A phenylalanine on one of the target's helices sits at the heart of the site examined here, with an acidic loop before it in the chain and a strand nearby. The target is an archaeal non-specific serine/threonine protein kinase, possibly a single domain of it, and the binder is a nanobody. All structures and binding outcomes below are computed predictions rather than measurements.

Target: MAMSLSKRKRPHLEDKQVVQKSKTEEEVFDRPTFHALSKMIEKGTFDTLDYPICTGKEANVFRASTKNGFVAVKIYRTTAPVLKRMHKYMEGDNRFKDILHNKFEVMRAWARKEYKNLQVMHDAGCRVPAPILCDRNIVAMEFLGHEGVPYSTLKETGSLNPQRDFELILEDVAKLYAAEIVHADLSEFNILMDDRGPYLIDVGQAVLLSHPQAEDFLRHDVENLVKYFRHHGVKADLEECIKKVKGK

Starting nanobody: QVQLQESGGGLVQAGGSLRLSCAVSGSLRSINIMDWYRQAPGKQRELVASLLGDETPSYADSVKGRFTITRDNAKNTVYLQMNSLKPEDTAVYYCHALIFLGDGGFRLKSYWGQGTQVTVSS

Folding the sequences together gives this model.
Amino acid sequence: MAMSLSKRKRPHLEDKQVVQKSKTEEEVFDRPTFHALSKMIEKGTFDTLDYPICTGKEANVFRASTKNGFVAVKIYRTTAPVLKRMHKYMEGDNRFKDILHNKFEVMRAWARKEYKNLQVMHDAGCRVPAPILCDRNIVAMEFLGHEGVPYSTLKETGSLNPQRDFELILEDVAKLYAAEIVHADLSEFNILMDDRGPYLIDVGQAVLLSHPQAEDFLRHDVENLVKYFRHHGVKADLEECIKKVKGK
Amino acid sequence: QVQLQESGGGLVQAGGSLRLSCAVSGSLRSINIMDWYRQAPGKQRELVASLLGDETPSYADSVKGRFTITRDNAKNTVYLQMNSLKPEDTAVYYCHALIFLGDGGFRLKSYWGQGTQVTVSS
């Protein structure tokens, strides 16, 4: 199978019919990004930046090697469309009002937001990548994979035990709710599969329960989860799942 | 292994000039960014000049107009021409590069030279 280097896993070397796919991915690294990466290497956060393991509209995620294993390094794109979307999500929040006029400060605030969301979620006992370090448009976090190969998404491989995995994900959503946070982008595309349990990823859009739309976002998260798992043989009632998440 | 070797430092009177060189050797695929840093006694290391590919070089405000960074791709060498030197330019100057290794993959690593002393007397 010929895949993008960013989708599921690094292609096998004999499968390198990979033409030079995207000079745009290589151009994500502007001068400040290179300097931030250099600082992370100097501090020992990782030794080498290895491969892109996921390419998205907003960011690329790289595997990076350390003395003891691997870390994941998420690098947000600095293109105008990405910055404009981030600016839009931050409008109306008084914490960000002074930075919305500076594209680089918007990017820093967004990366910092994801880093802090990971910390809150990890501290709540949810299965998320442990955060390591954030600088500018870069978030370093736990590498979710086995022997250097990243785990696949729920969308890509499905679940070998749908009932168990559904319950584990709902339990994590309940832990987030108890910690007064909503993932706000939960779907089979943002869940990585490990035999011991699924992990929630891509938490940059998470919101506090105090957000005016938090309840709607929670409902949509649970709706997406229920819809996916019903198609895979799990019997689930949306309203019962929402009550369970809220501890009712 | 990749190595960076600085040369060209020394003692010079205020108003004088020096040209620093940084030669890059070893098994490498390409060099993305080449920088010069400096560290004065008791101060943090600071970026002086930066060259990313074919882009216009970037300079610290304190050296702009006096220092010029250039690159000779055939020799894998970067230069720092330092003119109109001042006593406050006294520091150890370090070459830094982010290099793609020649091991066939997308492997990016940071390398530092050992430094060369520049002393500007009044």

Residues are numbered sequentially along each chain, not by an antibody scheme. Every mutation is in the nanobody and is compared with the template, the best design up to that point.

## Trial 1

p.Ser50Trp, in CDR2, reduces predicted binding. The serine only grazes target Arg31 and His35, and the tryptophan variant yields no reliable pose. The indole may be too large here, although no contacts are available to confirm this. The template is unchanged.

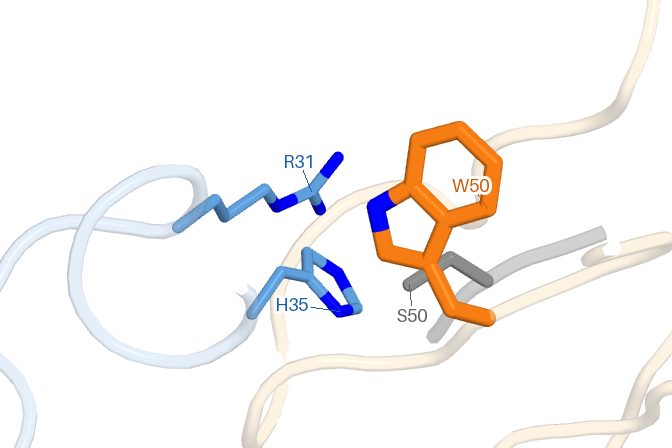
p.Ser50Trp beside target Arg31 and His35, with the old side chain gray, the new one orange and target residues blue. The close-ups each come from a single predicted structure, whose polar contacts are dashed; some don't hold up in repeat predictions, and the text doesn't count them.

## Trial 2

p.Leu98Phe, in CDR3, gives a predicted gain and enters the template. The leucine rests on target Phe34 and Ser38; the phenylalanine also reaches Leu37 and Ile41. Its larger ring probably covers this mostly nonpolar helix face more completely. Elsewhere, binder Leu52 and Phe100 pick up target Asp30 and Glu25 respectively, while binder Lys109 leaves target Thr48.

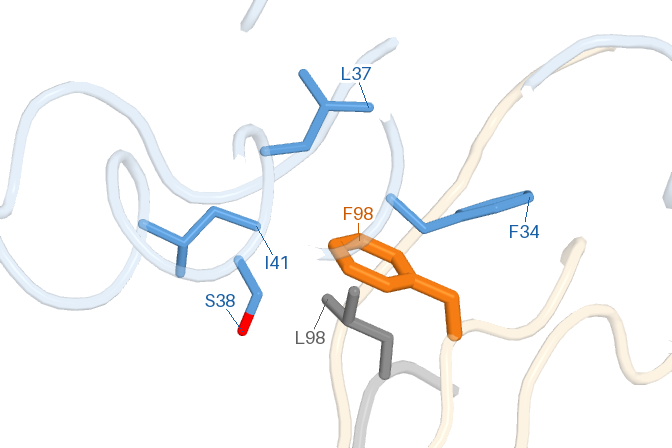
p.Leu98Phe with target Phe34, Leu37, Ser38 and Ile41.

## Trial 3

p.Asn32Trp, in CDR1, is disfavored by the calculation and is dropped. Both side chains touch target Phe34, and the tryptophan extends to Glu25 and Glu26. The added contact may be a poor trade, since it sets a largely nonpolar ring against acidic residues that prefer water or polar partners.

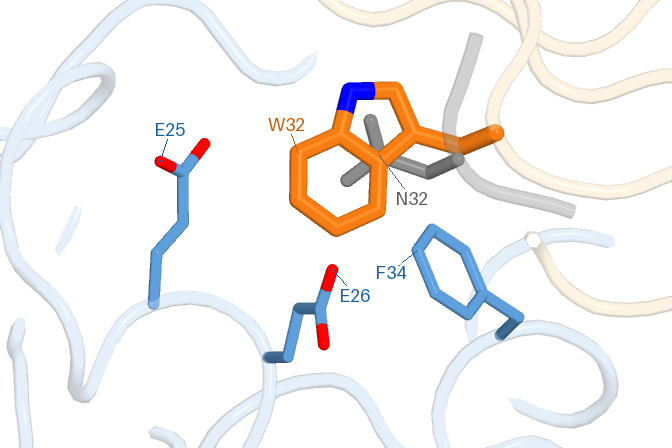
p.Asn32Trp with target Glu25, Glu26 and Phe34.

## Trial 4

With p.Leu52Tyr, in CDR2, predicted binding is reduced, so leucine stays. The tyrosine remains against target Arg31 and Phe34 and hydrogen-bonds to the backbone of Phe29, but gives up Asp30. A compact aliphatic side chain seems to fit the start of the helix better, despite lacking that bond.

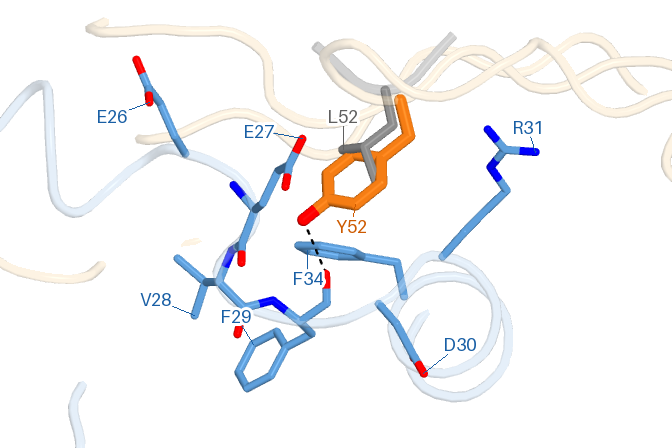
p.Leu52Tyr with target Phe29, Asp30, Arg31 and Phe34.

## Trial 5

p.Asn32Gln is favored by the calculation and is carried forward. Old and new residues both lie against target Phe34, so the contacts do not explain the gain. The extra methylene may let the amide sit more comfortably between that ring and the acidic loop.

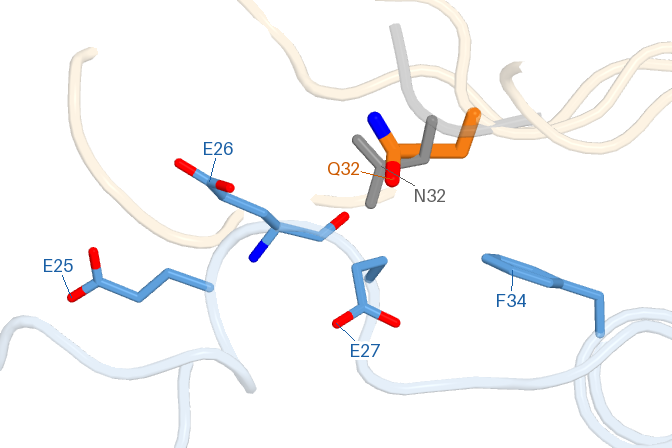
p.Asn32Gln with target Glu25, Glu26, Glu27 and Phe34.

## Trial 6

p.Ile33Leu, in CDR1, improves predicted binding and joins the template. The isoleucine touches target Arg31, Phe34 and His35, whereas the leucine touches only Phe34. Contacts alone cannot account for the result; moving the branch point away from the backbone may ease the fit.

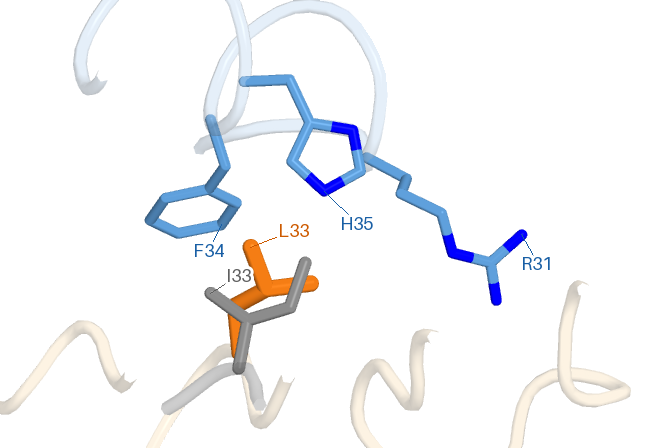
p.Ile33Leu with target Arg31, Phe34 and His35.

## Trial 7

For p.Ser110Met, in CDR3, the outcome is a predicted gain, and the mutation is kept. The serine scarcely reaches target Ile41, while the methionine lies across Ser38, Ile41 and Glu42. Its long, flexible side chain plausibly extends the nonpolar cover provided by binder Phe98. Binder Phe100 loses a contact with target Glu26.

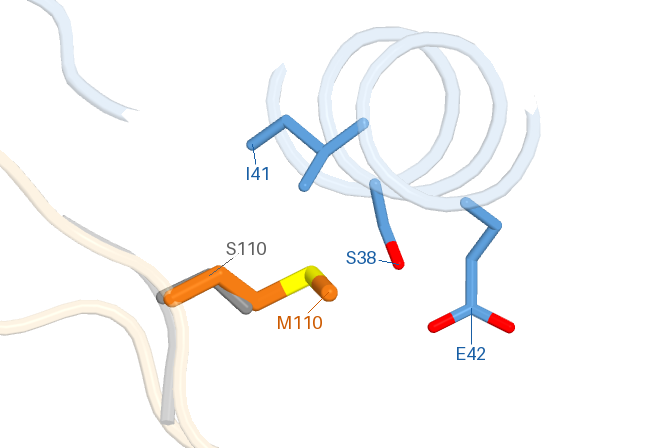
p.Ser110Met with target Ser38, Ile41 and Glu42.

## Trial 8

p.Gly53Ser, in CDR2, leaves predicted binding essentially unchanged and is not adopted. Neither residue contacts the target consistently. Neighboring binder Leu52 slips away from target Arg31 at no evident cost.

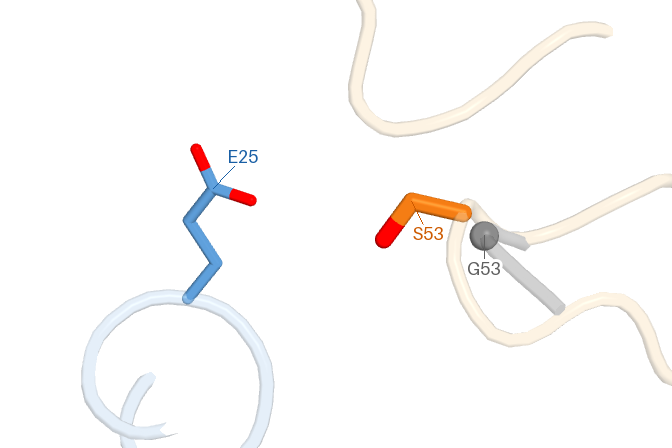
p.Gly53Ser near target Glu25, with the old binder superposed on the new pose.

## Trial 9

p.Gln32Phe produces a predicted loss, and glutamine remains. The ring adds target Phe29 to the existing Phe34 contact, but binder Met110 separates from target Glu42. Both aromatics tried here fare worse than the amides they replace, suggesting that the position suits a slimmer, polar side chain.

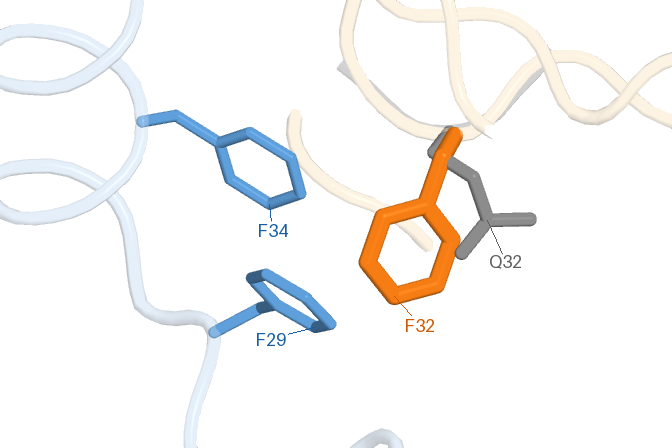
p.Gln32Phe with target Phe29 and Phe34, the old binder superposed on the new pose.

## Trial 10

The calculation is indifferent to p.Ser58Ala, in CDR2, and the template keeps serine. Either residue rests against target Arg31, so the hydroxyl appears dispensable.

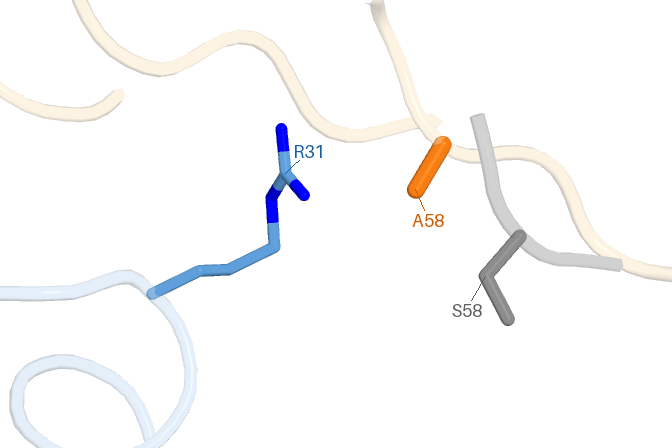
p.Ser58Ala with target Arg31.

## Trial 11

With p.Gly104Pro, in CDR3, predicted binding is about the same, and the template stands. Neither residue has a lasting target contact. The loop apparently tolerates proline's restricted backbone without benefiting from it.

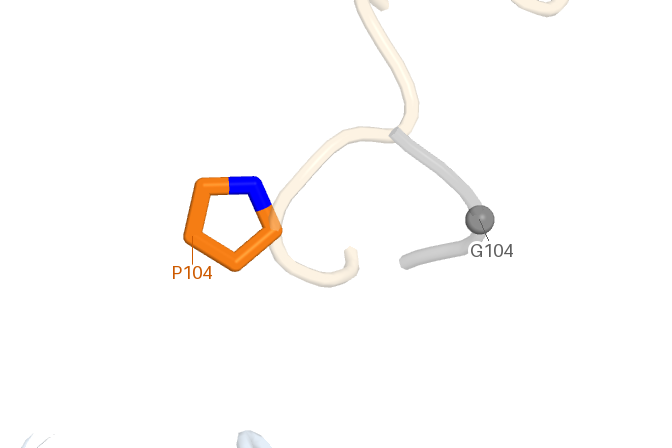
p.Gly104Pro, with the old binder superposed on the new pose and no target residue close enough to draw.

## Trial 12

p.Glu55Ser, in CDR2, is neutral in the calculation and is set aside. The glutamate forms a salt bridge with target Arg31 in the starting design but only brushes it in this template. The serine hydrogen-bonds to Arg31 instead, perhaps gaining little because such a bond competes with water.

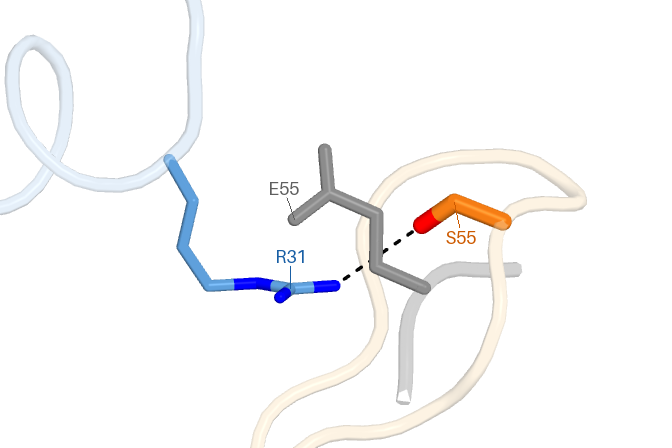
p.Glu55Ser with target Arg31.

## Trial 13

p.Arg29Lys + p.Phe98Tyr + p.Gly104His + p.Arg107Glu causes a large predicted loss, and the set is discarded. Binder positions 29 and 104 have no consistent target contact before or after. Tyr98 hydrogen-bonds to the target backbone at Phe34 and Ser38 but abandons Leu37 and Ile41. At position 107, packing against target Thr48 and Asp50 gives way to a backbone-to-backbone hydrogen bond with Asp50.

Elsewhere, binder His96 loses its bond to target Ser38, while binder Ser30 and Phe106 gain target Glu26 and Phe29 respectively. Poorer nonpolar cover and a negative charge beside Asp50 are both plausible causes, but neither is isolated.

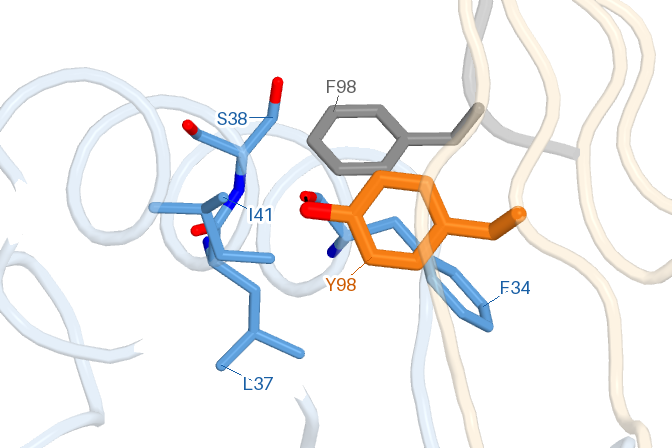
p.Phe98Tyr with target Phe34, Leu37, Ser38 and Ile41.

## Trial 14

Predicted binding is largely unchanged by p.His96Ser, in CDR3, so histidine is retained. The shorter serine loses the hydrogen bond to target Ser38, while binder Leu33 gains contact with target His35. The bond seems either unimportant or readily compensated.

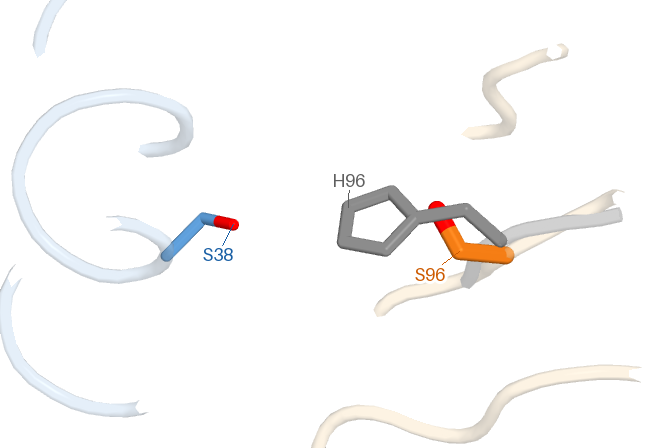
p.His96Ser with target Ser38.

## Trial 15

p.Ser50Gly + p.Gly104Lys + p.Phe106Tyr + p.Leu108Asn is strongly disfavored by the calculation, and none is retained. Gly50 lacks the hydrogen bond that serine makes to target Arg31 in this template, and position 104 stays clear of the target. Binder Phe106 packs against target Glu26, Tyr51, Pro52 and Phe62, whereas the tyrosine merely skims that area. Asn108 preserves the backbone pairing with target Leu49 and adds a hydrogen bond there, but loses the leucine's contacts with Phe29 and Phe34.

Binder Thr56 and Ser58 also let go of target Arg31, and binder Phe98 leaves target Ser38. New polar links, including a salt bridge from binder Asp35 to target Arg31, do not compensate. Weaker hydrophobic packing by CDR3 is a likely cause, though no single mutation can be blamed.

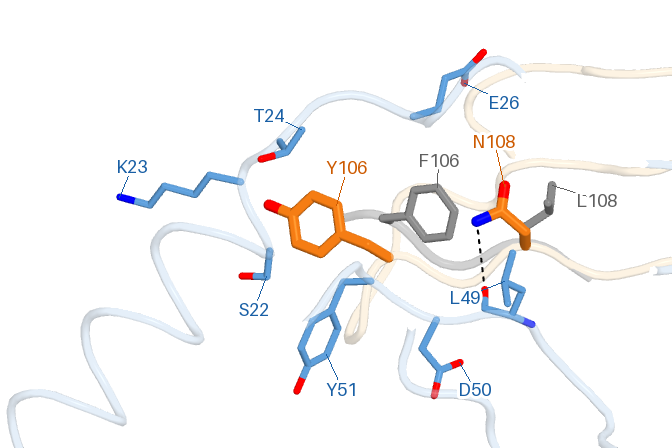
p.Phe106Tyr + p.Leu108Asn with target Thr24, Glu26, Leu49, Asp50 and Tyr51.

## Trial 16

p.Asp54Ser + p.Thr56Ser + p.Ser58Ala + p.Phe100Leu improves predicted binding, and all four enter the template. Binder Asp54 and Phe100 have no stable target contact, but Ser54 hydrogen-bonds to target Glu25 and Leu100 meets target Leu13. Ser56 preserves the backbone hydrogen bond to target Arg31, and Ala58 still rests against that residue.

Binder Arg29 now packs against target Leu13 and forms a salt bridge with Glu14, while binder Gln32 bonds to the backbone of target Val28. Removing a negative charge may let the acidic loop settle closer. The credit cannot be divided, although p.Ser58Ala alone is neutral in trial 10.

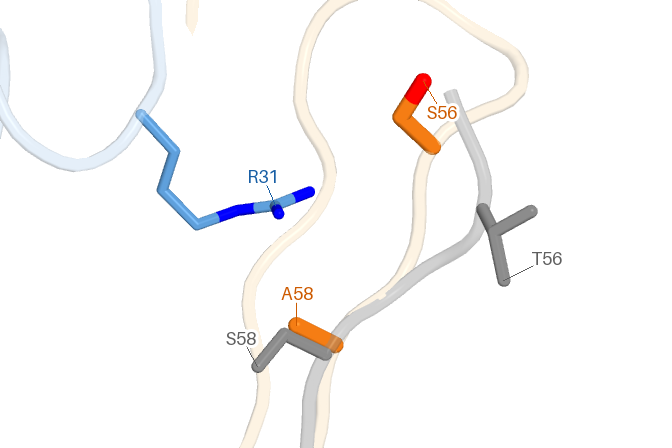
p.Thr56Ser + p.Ser58Ala with target Arg31, the old binder superposed on the new pose.

## Trial 17

With p.Leu51Gln + p.Leu52Met + p.Glu55His + p.Phe98Leu, predicted binding is sharply reduced, and the template stands. In CDR2, position 51 loses its faint contact with target Arg31, and Met52 trades target Glu27 for Arg31. Position 55 moves from target Thr24 to a hydrogen bond with Glu27. Leu98 keeps only target Phe34, releasing Leu37, Ser38 and Ile41.

Binder Arg107 gains target Thr48, but binder Arg29 loses its salt bridge and Ala58 leaves target Arg31. Trial 2 makes the reversal at position 98 a likely contributor, although the other mutations may share responsibility.

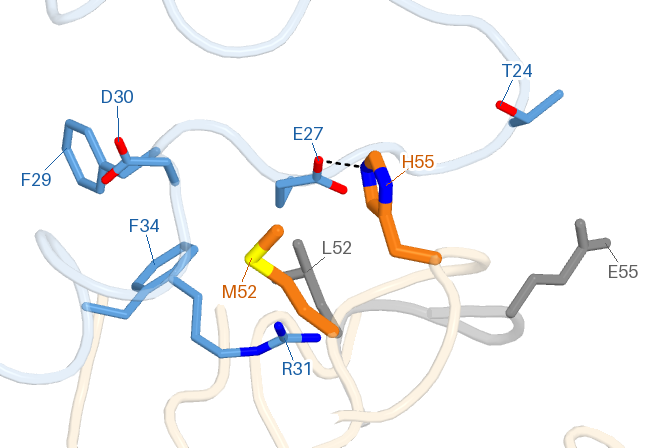
p.Leu52Met + p.Glu55His with target Thr24, Glu27, Asp30, Arg31 and Phe34.

## The resulting design

The best design comes from trial 16 and carries p.Asn32Gln + p.Ile33Leu + p.Asp54Ser + p.Thr56Ser + p.Ser58Ala + p.Leu98Phe + p.Phe100Leu + p.Ser110Met. It shows a large predicted gain over the starting nanobody, and its interface is modelled with confidence.

Final nanobody: QVQLQESGGGLVQAGGSLRLSCAVSGSLRSIQLMDWYRQAPGKQRELVASLLGSESPAYADSVKGRFTITRDNAKNTVYLQMNSLKPEDTAVYYCHAFILLGDGGFRLKMYWGQGTQVTVSS

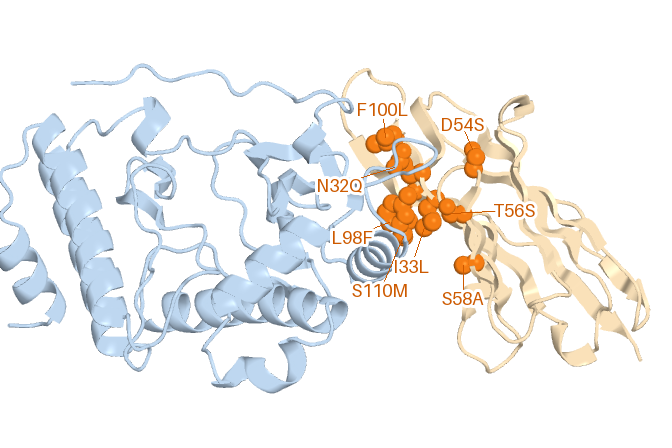
The final complex, with the target pale blue, the binder pale orange and side chains that differ from the start as orange spheres.

## What the target wants

The predictions favor nonpolar cover of the target helix from Phe34 to Ile41, supplied by phenylalanine at binder position 98 and methionine at 110. Binder Leu33, Leu52, Leu108 and the slim, polar Gln32 surround target Phe34. Binder Phe106 occupies a second hydrophobic patch that includes target Leu49, Tyr51, Pro52 and Phe62, while Leu108 pairs with the strand backbone at Leu49.

Around this core, the favored design places small residues at binder positions 50, 56 and 58 beside target Arg31. Binder Ser54 and Arg29 meet target Glu25 and Glu14 respectively, binder Asp35 bonds to target His35, and framework Arg45 and Trp112 engage target Glu42. Binder positions 53, 55, 58, 96 and 104 tolerate the single mutations tried.

The calculations disfavor the bulky aromatics tried at binder positions 32, 50 and 52. More polar replacements at 98, 106 and 108 also appear best avoided, though that evidence comes only from combined mutations. An added hydrogen bond or contact does not by itself bring a predicted gain.